# A minibinder against a Bacillaceae spore coat protein

The binder covered an exposed strand of its target, a spore coat protein from Bacillaceae, along with the neighboring sheet face and a hydrophobic patch. All structures here were modeled, and every effect on binding is a prediction, not a measurement.

Target sequence: MKNGTSSCVCHTVENILDQQQAVTEKCPTSCYSNLLNPVKYLGDTIPFLLYNEKGELFKAYGYVGKRECFETTFFRVESIHHCCATLRLLLPLDCHGHLAHEVCDVKKLVKTKSCIEVDLSCFCAIQCLSPTLLHK

Starting binder: SLEKPLTRVIIVNRKSFEDAAELFRKILENSIELVRGFGEVDDIEKIEVKAEKRGDAVHFIINFYSPKEN

Predicted structure:
């Protein structure tokens, strides 16, 4: 049965989710965290970008706190089922810790409470970024 | 001499180089902006691009080189 979509974007996001879950300190970390868990080096999030069919970055809008609306192209996968994914919006911050208004000003990413659901088969490309963008 | 490059991989859901190439300019432009935005490279001296077919996808491997400083 090969009629189902075997999207490279979908498979990549599934792999990202698996890697994020493997970093989570659930079982072995209370006794072994200092020597066996590299969480402090990688972080628990692999941020990524998605490109639409025209090669443009997918943008989503969310809110942070009381009144700040923000636009982002940076996501964390929270769950995925049959290429339908829940993505957490990541807040882009500049070197002063304020909302970055341009991609070239983004120095840090922060998890938000905003999530969206998307059909990953709609995207033509995916680019993974470094987990260190959420650690500092 | 140039040091190790900063590498970015973009996985494209296209089976042929011709189809993937339609998206390449936008992908490269965005990748340049991101590298500069994250403060990873202030001055880009050289860009190498490889395109590889892997299954039903094309992978762009982009290497950014900065001048070596002492």
């Amino acid at each position: 049965m090969k009629n189902g979509t075997s999207s490279c974007v979908c498979h990549t996001v599934e792999n990202i989710l698996d890697q994020q879950q493997a970093v989570t300190e659930k079982c072995p970390t209370s006794c072994y965290s200092n020597l066996l868990n590299p969480v402090k080096y990688l972080g628990d999030t692999i941020p990524f970008l998605l490109y639409n069919e025209k090669g443009e970055l997918f943008k989503a809008y969310g809110y942070v706190g009381k009144r700040e609306c923000f636009e982002t192209t940076f996501f964390r996968v929270e769950s995925i089922h049959h290429c339908c994914a829940t993505l957490r919006l990541l807040l882009p911050l500049d070197c002063h810790g304020h909302l970055a208004h341009e991609v070239c000003d983004v120095k840090k990413l922060v998890k938000t409470k905003s999530c969206i659901e998307v059909d990953l088969s709609c995207f033509c490309a995916i680019q993974c970024l470094s987990p260190t963008l959420l650690h500092k | 001499s140039l040091e190790k490059p900063l590498t970015r991989v973009i996985i494209v859901n296209r089976k042929s180089f011709e189809d993937a190439a339609e998206l390449f300019r936008k992908i490269l432009e965005n990748s340049i902006e991101l590298v500069r935005g994250f403060g990873e490279v202030d001055d880009i001296e050289k860009i190498e691009v490889k395109a590889e077919k892997r299954g039903d996808a094309v992978h762009f491997i982009i290497n950014f080189y900065s001048p070596k400083e002492n």

The binder's first strand paired with the target's through backbone hydrogen bonds, from Ile11 to target Ile126 and from Asn13 to target Cys124. Its helix ran across target Tyr51 and placed Phe38 among target Phe74, Val106, Leu129 and Leu133. Each design below swapped binder residues in the baseline, the best design up to that point, and was compared with it.

## The rim of the interface

Serine in place of both Thr7 and Ala20 was predicted to strengthen binding, and this became the baseline. Neither position touched the target steadily before or after. Elsewhere, binder Ser16 met target Cys124, while other contacts disappeared, including the salt bridge from Arg14 to target Glu53. The contacts did not explain the gain.

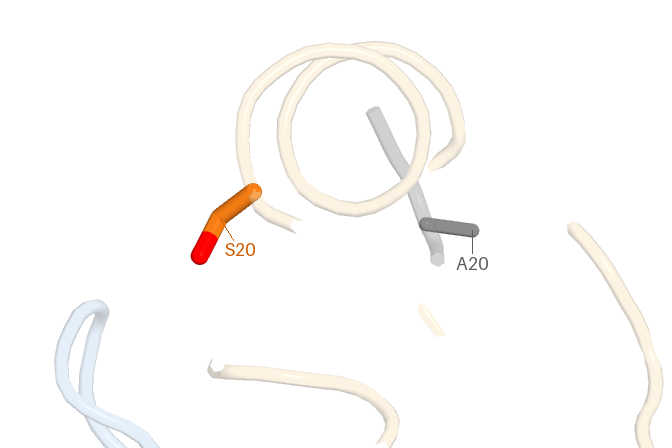
Serine in place of Ala20, with the old binder laid onto the new pose; close-ups show old side chains gray, new ones orange and any nearby target residues blue. Throughout, dashed lines are the polar contacts of just the one model drawn; the text goes by what most predictions agree on, which may be fewer bonds.

## The pairing strand and the helix face

With isoleucine in place of Ser16 and methionine in place of Asn30, the design was expected to be a far weaker binder. It could not be placed reliably on the target. Asn30 had hydrogen-bonded to target Tyr51, a role methionine fills poorly, but crowding by Ile16 near target Cys124 was also plausible.

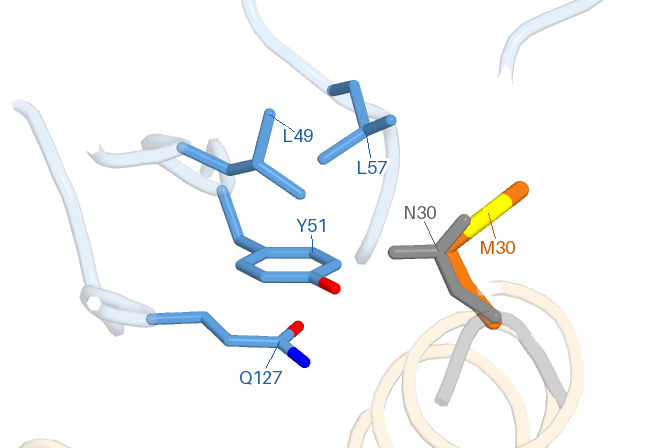
Methionine in place of Asn30, with target Leu49, Tyr51, Leu57 and Gln127.

Serine in place of Ile10 and threonine in place of Asp56 were predicted to destabilize the complex greatly, leaving its arrangement uncertain. Ile10 had rested against target Gln127, whereas Asp56 had no lasting contact. Serine offers less packing surface and favors strands less, making it the likelier cause.

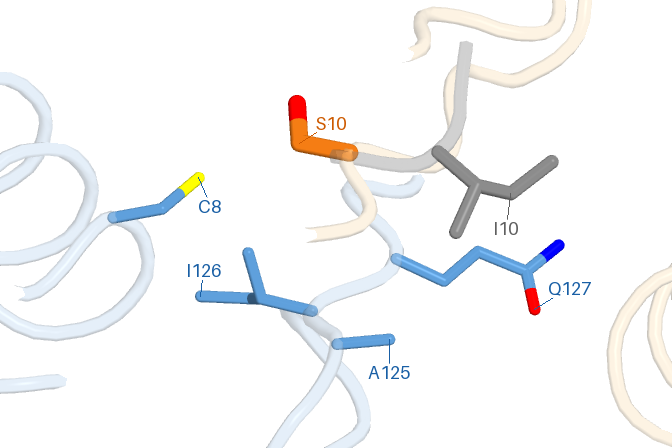
Serine in place of Ile10, with target Cys8, Ala125, Ile126 and Gln127.

A design with histidine in place of Leu23, leucine in place of Ser31, serine in place of Leu34 and methionine in place of Phe38 underperformed severely in silico. No dependable placement emerged. Leu34 had covered target Leu49 and Val103, which a small polar serine would probably leave exposed, although any of the swaps could have contributed.

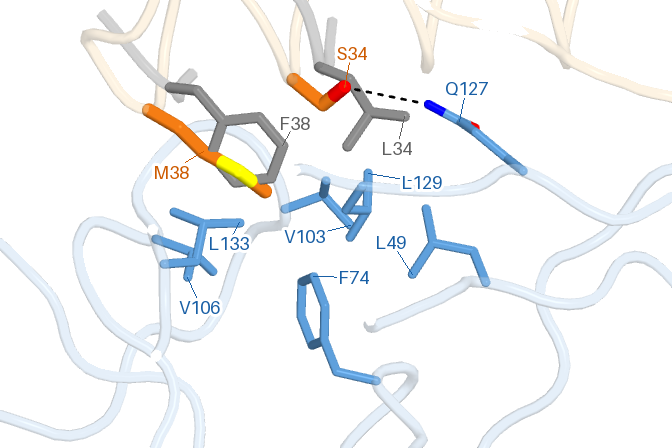
Methionine in place of Phe38 and serine in place of Leu34, with target Leu49, Phe74 and Val103.

Binding was predicted to weaken sharply with lysine in place of Ile10, valine in place of Ile11, alanine in place of Leu23 and tyrosine in place of Leu34. The new contacts were unresolved. Trimming positions 11 and 23 may have left gaps, while tyrosine may have been too bulky beside target Leu49 and Val103.

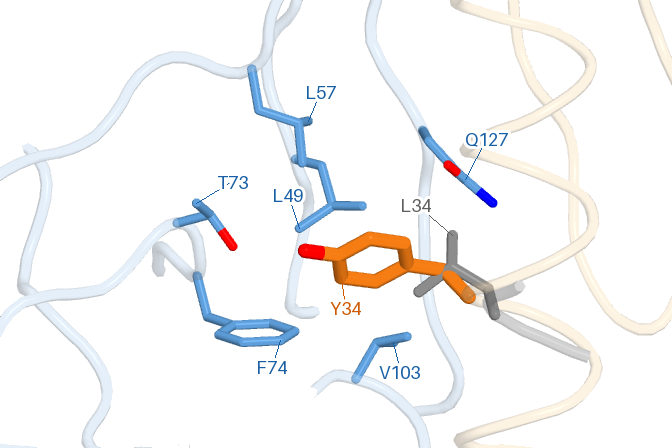
Tyrosine in place of Leu34, with target Leu49, Leu57, Phe74 and Val103.

Arginine in place of Ile11, tyrosine in place of Asn13, glutamine in place of Ile27 and isoleucine in place of Phe38 were predicted to diminish binding greatly. The model settled on no clear arrangement. Ile11 had touched target Cys8 and Thr12, and Ile27 target Tyr51, so the cost of burying charged or polar replacements may have contributed.

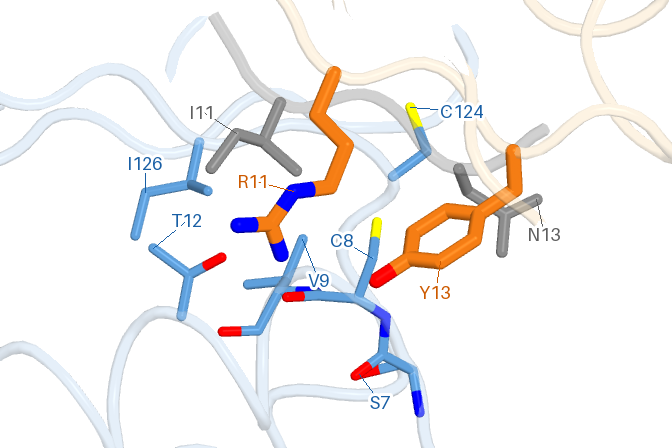
Arginine in place of Ile11 and tyrosine in place of Asn13, laid onto the earlier pose, with target Cys8, Thr12 and Cys124.

Histidine in place of Lys26 and leucine in place of Asn30 were expected to make a much weaker binder. Its position on the target was uncertain. Lys26 had hydrogen-bonded to the backbone of target Lys54, and Asn30 to target Tyr51. Histidine has less reach and leucine's side chain cannot hydrogen-bond, so both links were plausibly lost.

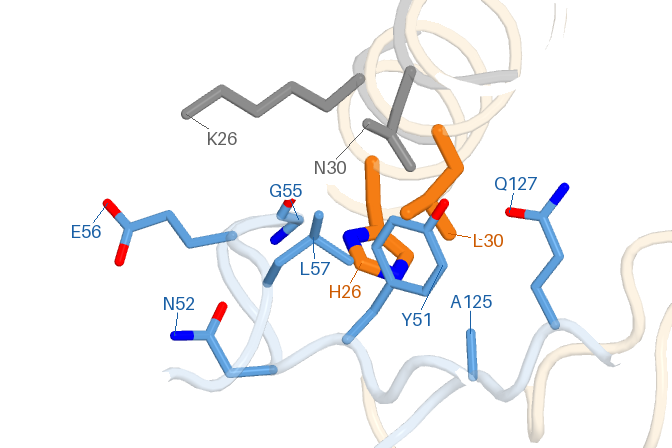
Leucine in place of Asn30 and histidine in place of Lys26, laid onto the earlier pose, with target Tyr51, Gly55 and Leu57.

The design with valine in place of Ile27, threonine in place of Ser31 and histidine in place of Glu33 underperformed in silico. Val27 still met target Tyr51, and Thr31 gained a hydrogen bond to target Gln127. However, binder Leu23, Asn30 and Leu34 lost contact with target Cys124, Leu57 and Leu49, respectively. Looser packing along the helix apparently outweighed the new bond.

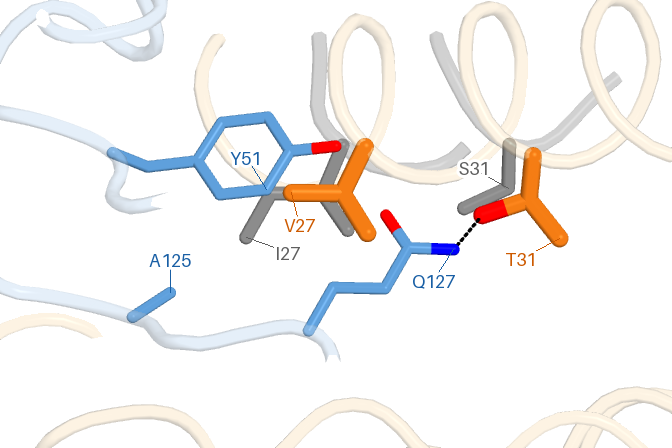
Valine in place of Ile27 and threonine in place of Ser31, with target Tyr51, Ala125 and Gln127.

Threonine in place of Ser7 and lysine in place of Glu33 left predicted binding about the same, and the baseline stood. Position 7 still lacked a steady contact, and position 33 only grazed target Cys104, which may explain why reversing its charge was tolerated.

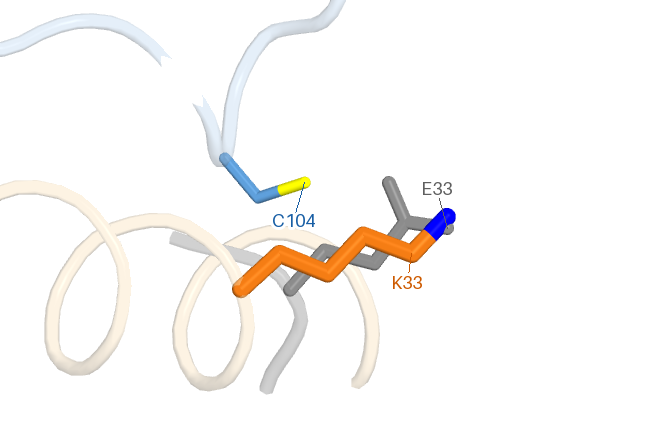
Lysine in place of Glu33, with target Cys104.

## Around target Cys8 and Cys124

Glutamine in place of Asn13, phenylalanine in place of Ser31 and valine in place of Phe38 were predicted to destabilize the complex severely. Without a trustworthy structure, the cause stayed open. Valine may have underfilled the patch around target Phe74, or Phe31 may have crowded target Gln127.

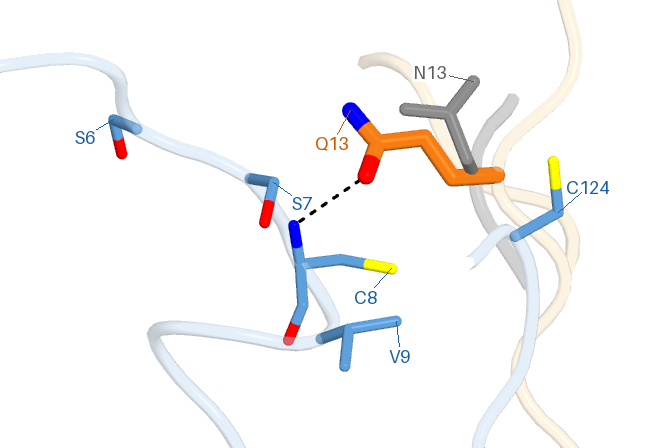
Glutamine in place of Asn13, with target Cys8 and Cys124.

With valine in place of Pro5, aspartate in place of Asn13, lysine in place of Glu45 and glycine in place of Ala57, binding was predicted to diminish steeply. The binder found no reliable seat. Of these residues, only Asn13 and Ala57 had made steady contacts, with target Cys124 and Cys8 respectively, so added charge or lost packing there may have mattered.

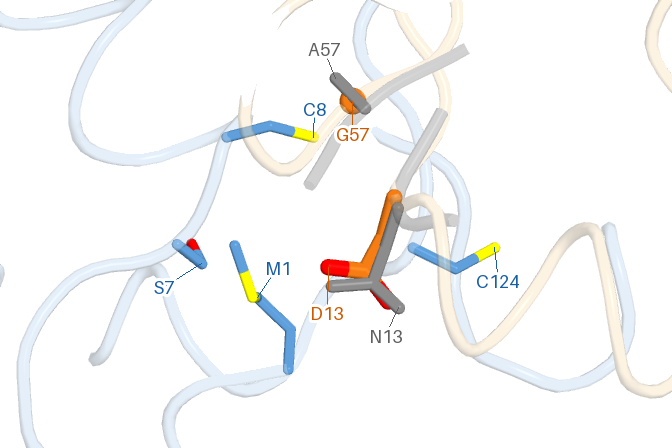
Aspartate in place of Asn13 and glycine in place of Ala57, with target Cys8 and Cys124.

Valine in place of Ile11 and isoleucine in place of Leu23 underperformed by a wide margin in silico. Val11 kept its backbone bond to target Ile126 but no longer reached target Thr12. Position 23 exchanged target Cys124 for Lys54 and Gly55. Both swaps preserved hydrophobicity, suggesting that length and branching mattered too.

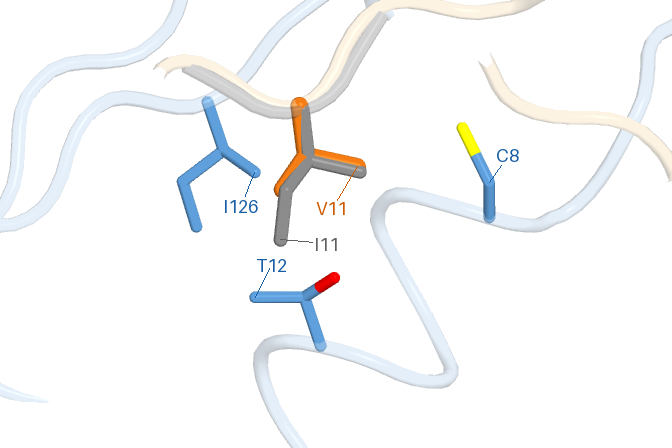
Valine in place of Ile11, with target Cys8, Thr12 and Ile126.

Phenylalanine in place of Ile10, valine in place of Asn13, and lysine in place of both Asn30 and Asp42 were predicted to boost binding greatly, and all entered the baseline. The binder shifted, changing its strand register, meaning which residues pair across the strands. Phe10 took over Ile11's backbone bond to target Ile126 and its contact with target Thr12. Binder Leu6 gained a hydrogen bond to target Ser130, and Ser7 bonded to target Gln127 and Cys128.

Lys30 lay against target Tyr51 and Leu57 without asparagine's hydrogen bond, so that bond was dispensable in this pose. Val13 and Lys42 had no steady target contact. The extended strand pairing plausibly drove the gain, but no single swap could be credited.

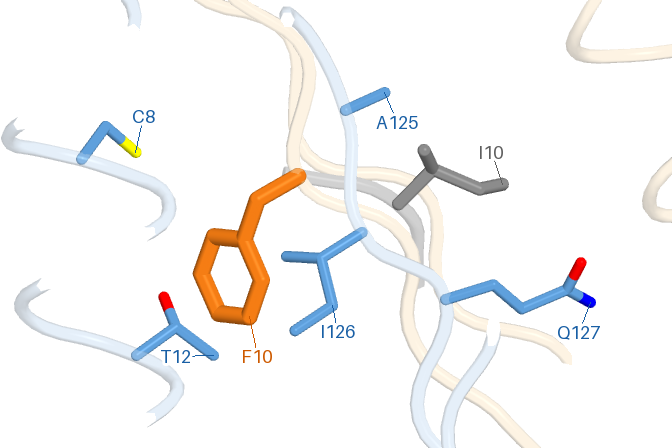
Phenylalanine in place of Ile10, with target Cys8, Thr12 and Ile126.

Methionine in place of Val12, valine in place of Leu23, arginine in place of Lys26 and valine in place of Ile27 were predicted to weaken binding. Met12 kept Val12's backbone bond to target Cys124 but traded target Thr5 for Ser6 and Ser7. Arg26 preserved lysine's contacts, while Val23 no longer pressed against target Lys54. Binder Leu6 also lost its bond to target Ser130, suggesting a poorer overall fit.

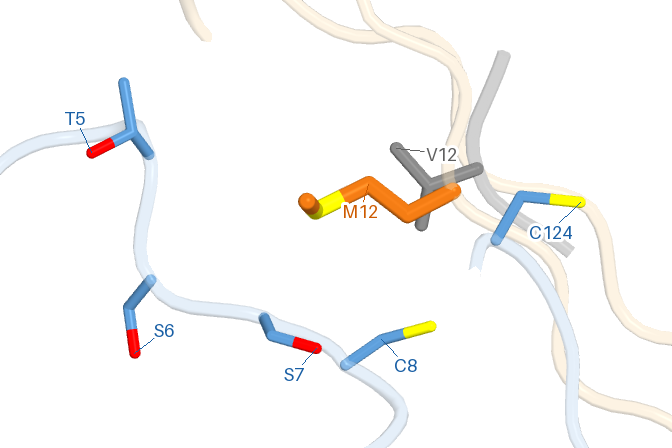
Methionine in place of Val12, with target Thr5, Cys8 and Cys124.

## The patch around target Phe74

A design with aspartate in place of Lys30 and leucine in place of Phe38 was expected to be a far weaker binder. Short, charged Asp30 only skimmed target Tyr51, where lysine's long hydrocarbon stem could lie. Leu38 stayed in the patch but lacked phenylalanine's reach to target Leu109 and Leu134. Hydrogen bonds from binder Leu6, Lys26 and Ser31 also disappeared.

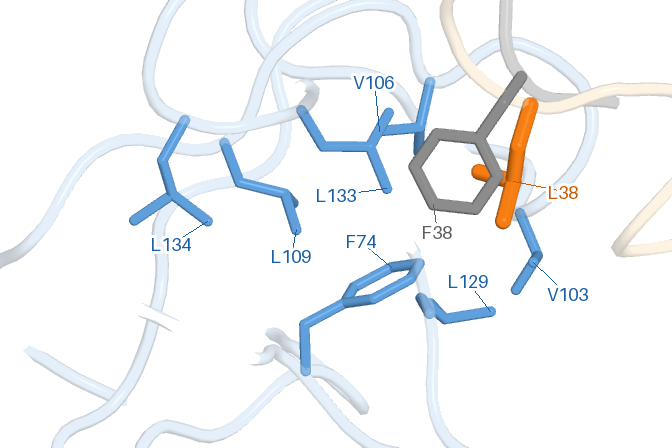
Leucine in place of Phe38, with target Phe74, Val106, Leu109 and Leu134.

A design with valine in place of Leu6, leucine in place of Phe38 and methionine in place of Phe64 outperformed the baseline in silico and replaced it. Leu38 retained target Phe74, Val106 and Leu129, Val6 lost the backbone bond to target Ser130, and Met64 merely brushed target Gln127. These contacts did not account for the improvement. Leucine's acceptability here did, however, point to Asp30 as the likelier problem in the preceding design.

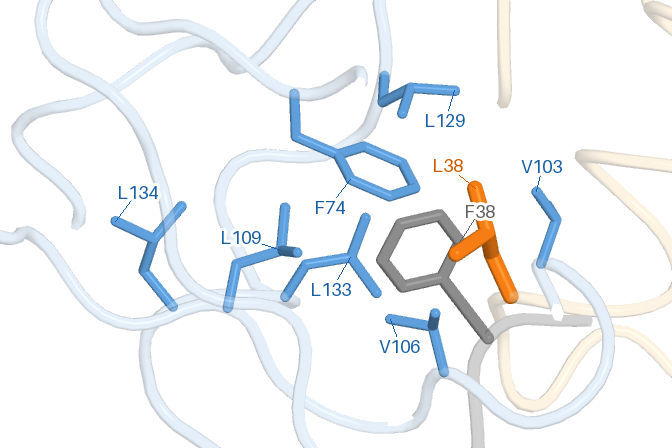
Leucine in place of Phe38, with target Phe74, Val106 and Leu129.

## The whole interface

That design was the best overall, and was expected to be a far stronger binder than the start. Its modeled interface was confident and included a salt bridge from binder Glu40 to target Lys136.

Final binder: SLEKPVSRVFIVVRKSFEDSAELFRKILEKSIELVRGLGEVKDIEKIEVKAEKRGDAVHFIINMYSPKEN

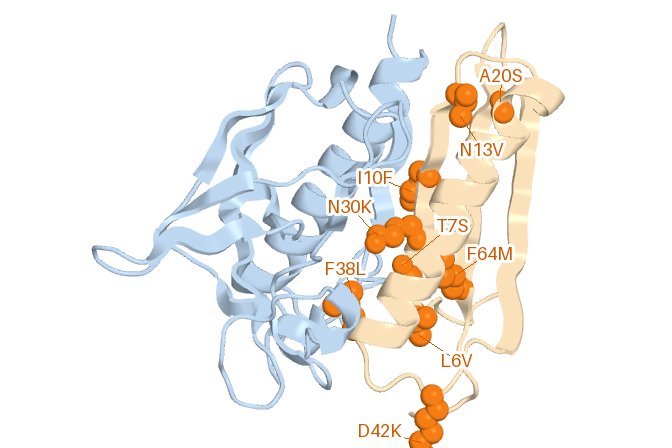
The final complex, with the target pale blue, the binder pale orange and side chains that differ from the start as orange spheres.

The predictions favored a binder strand paired along target Cys124, Ile126 and Cys128, through the backbones of binder Val12, Phe10 and Arg8. In that register, position 10 carried a large hydrophobic side chain, position 12 a compact one, and position 7 a small hydrogen-bonding one.

On the binder's helix, they favored hydrophobic Leu23, Ile27 and Leu34, a long hydrogen-bond donor at 26, lysine at 30 across target Tyr51 and Leu57, and leucine or phenylalanine at 38. They disfavored designs with smaller or polar residues at 23, 27 or 34, aspartate at 30, or polar replacements for the strand's hydrophobic contacts. Because swaps always came in groups, each of these preferences remains an inference.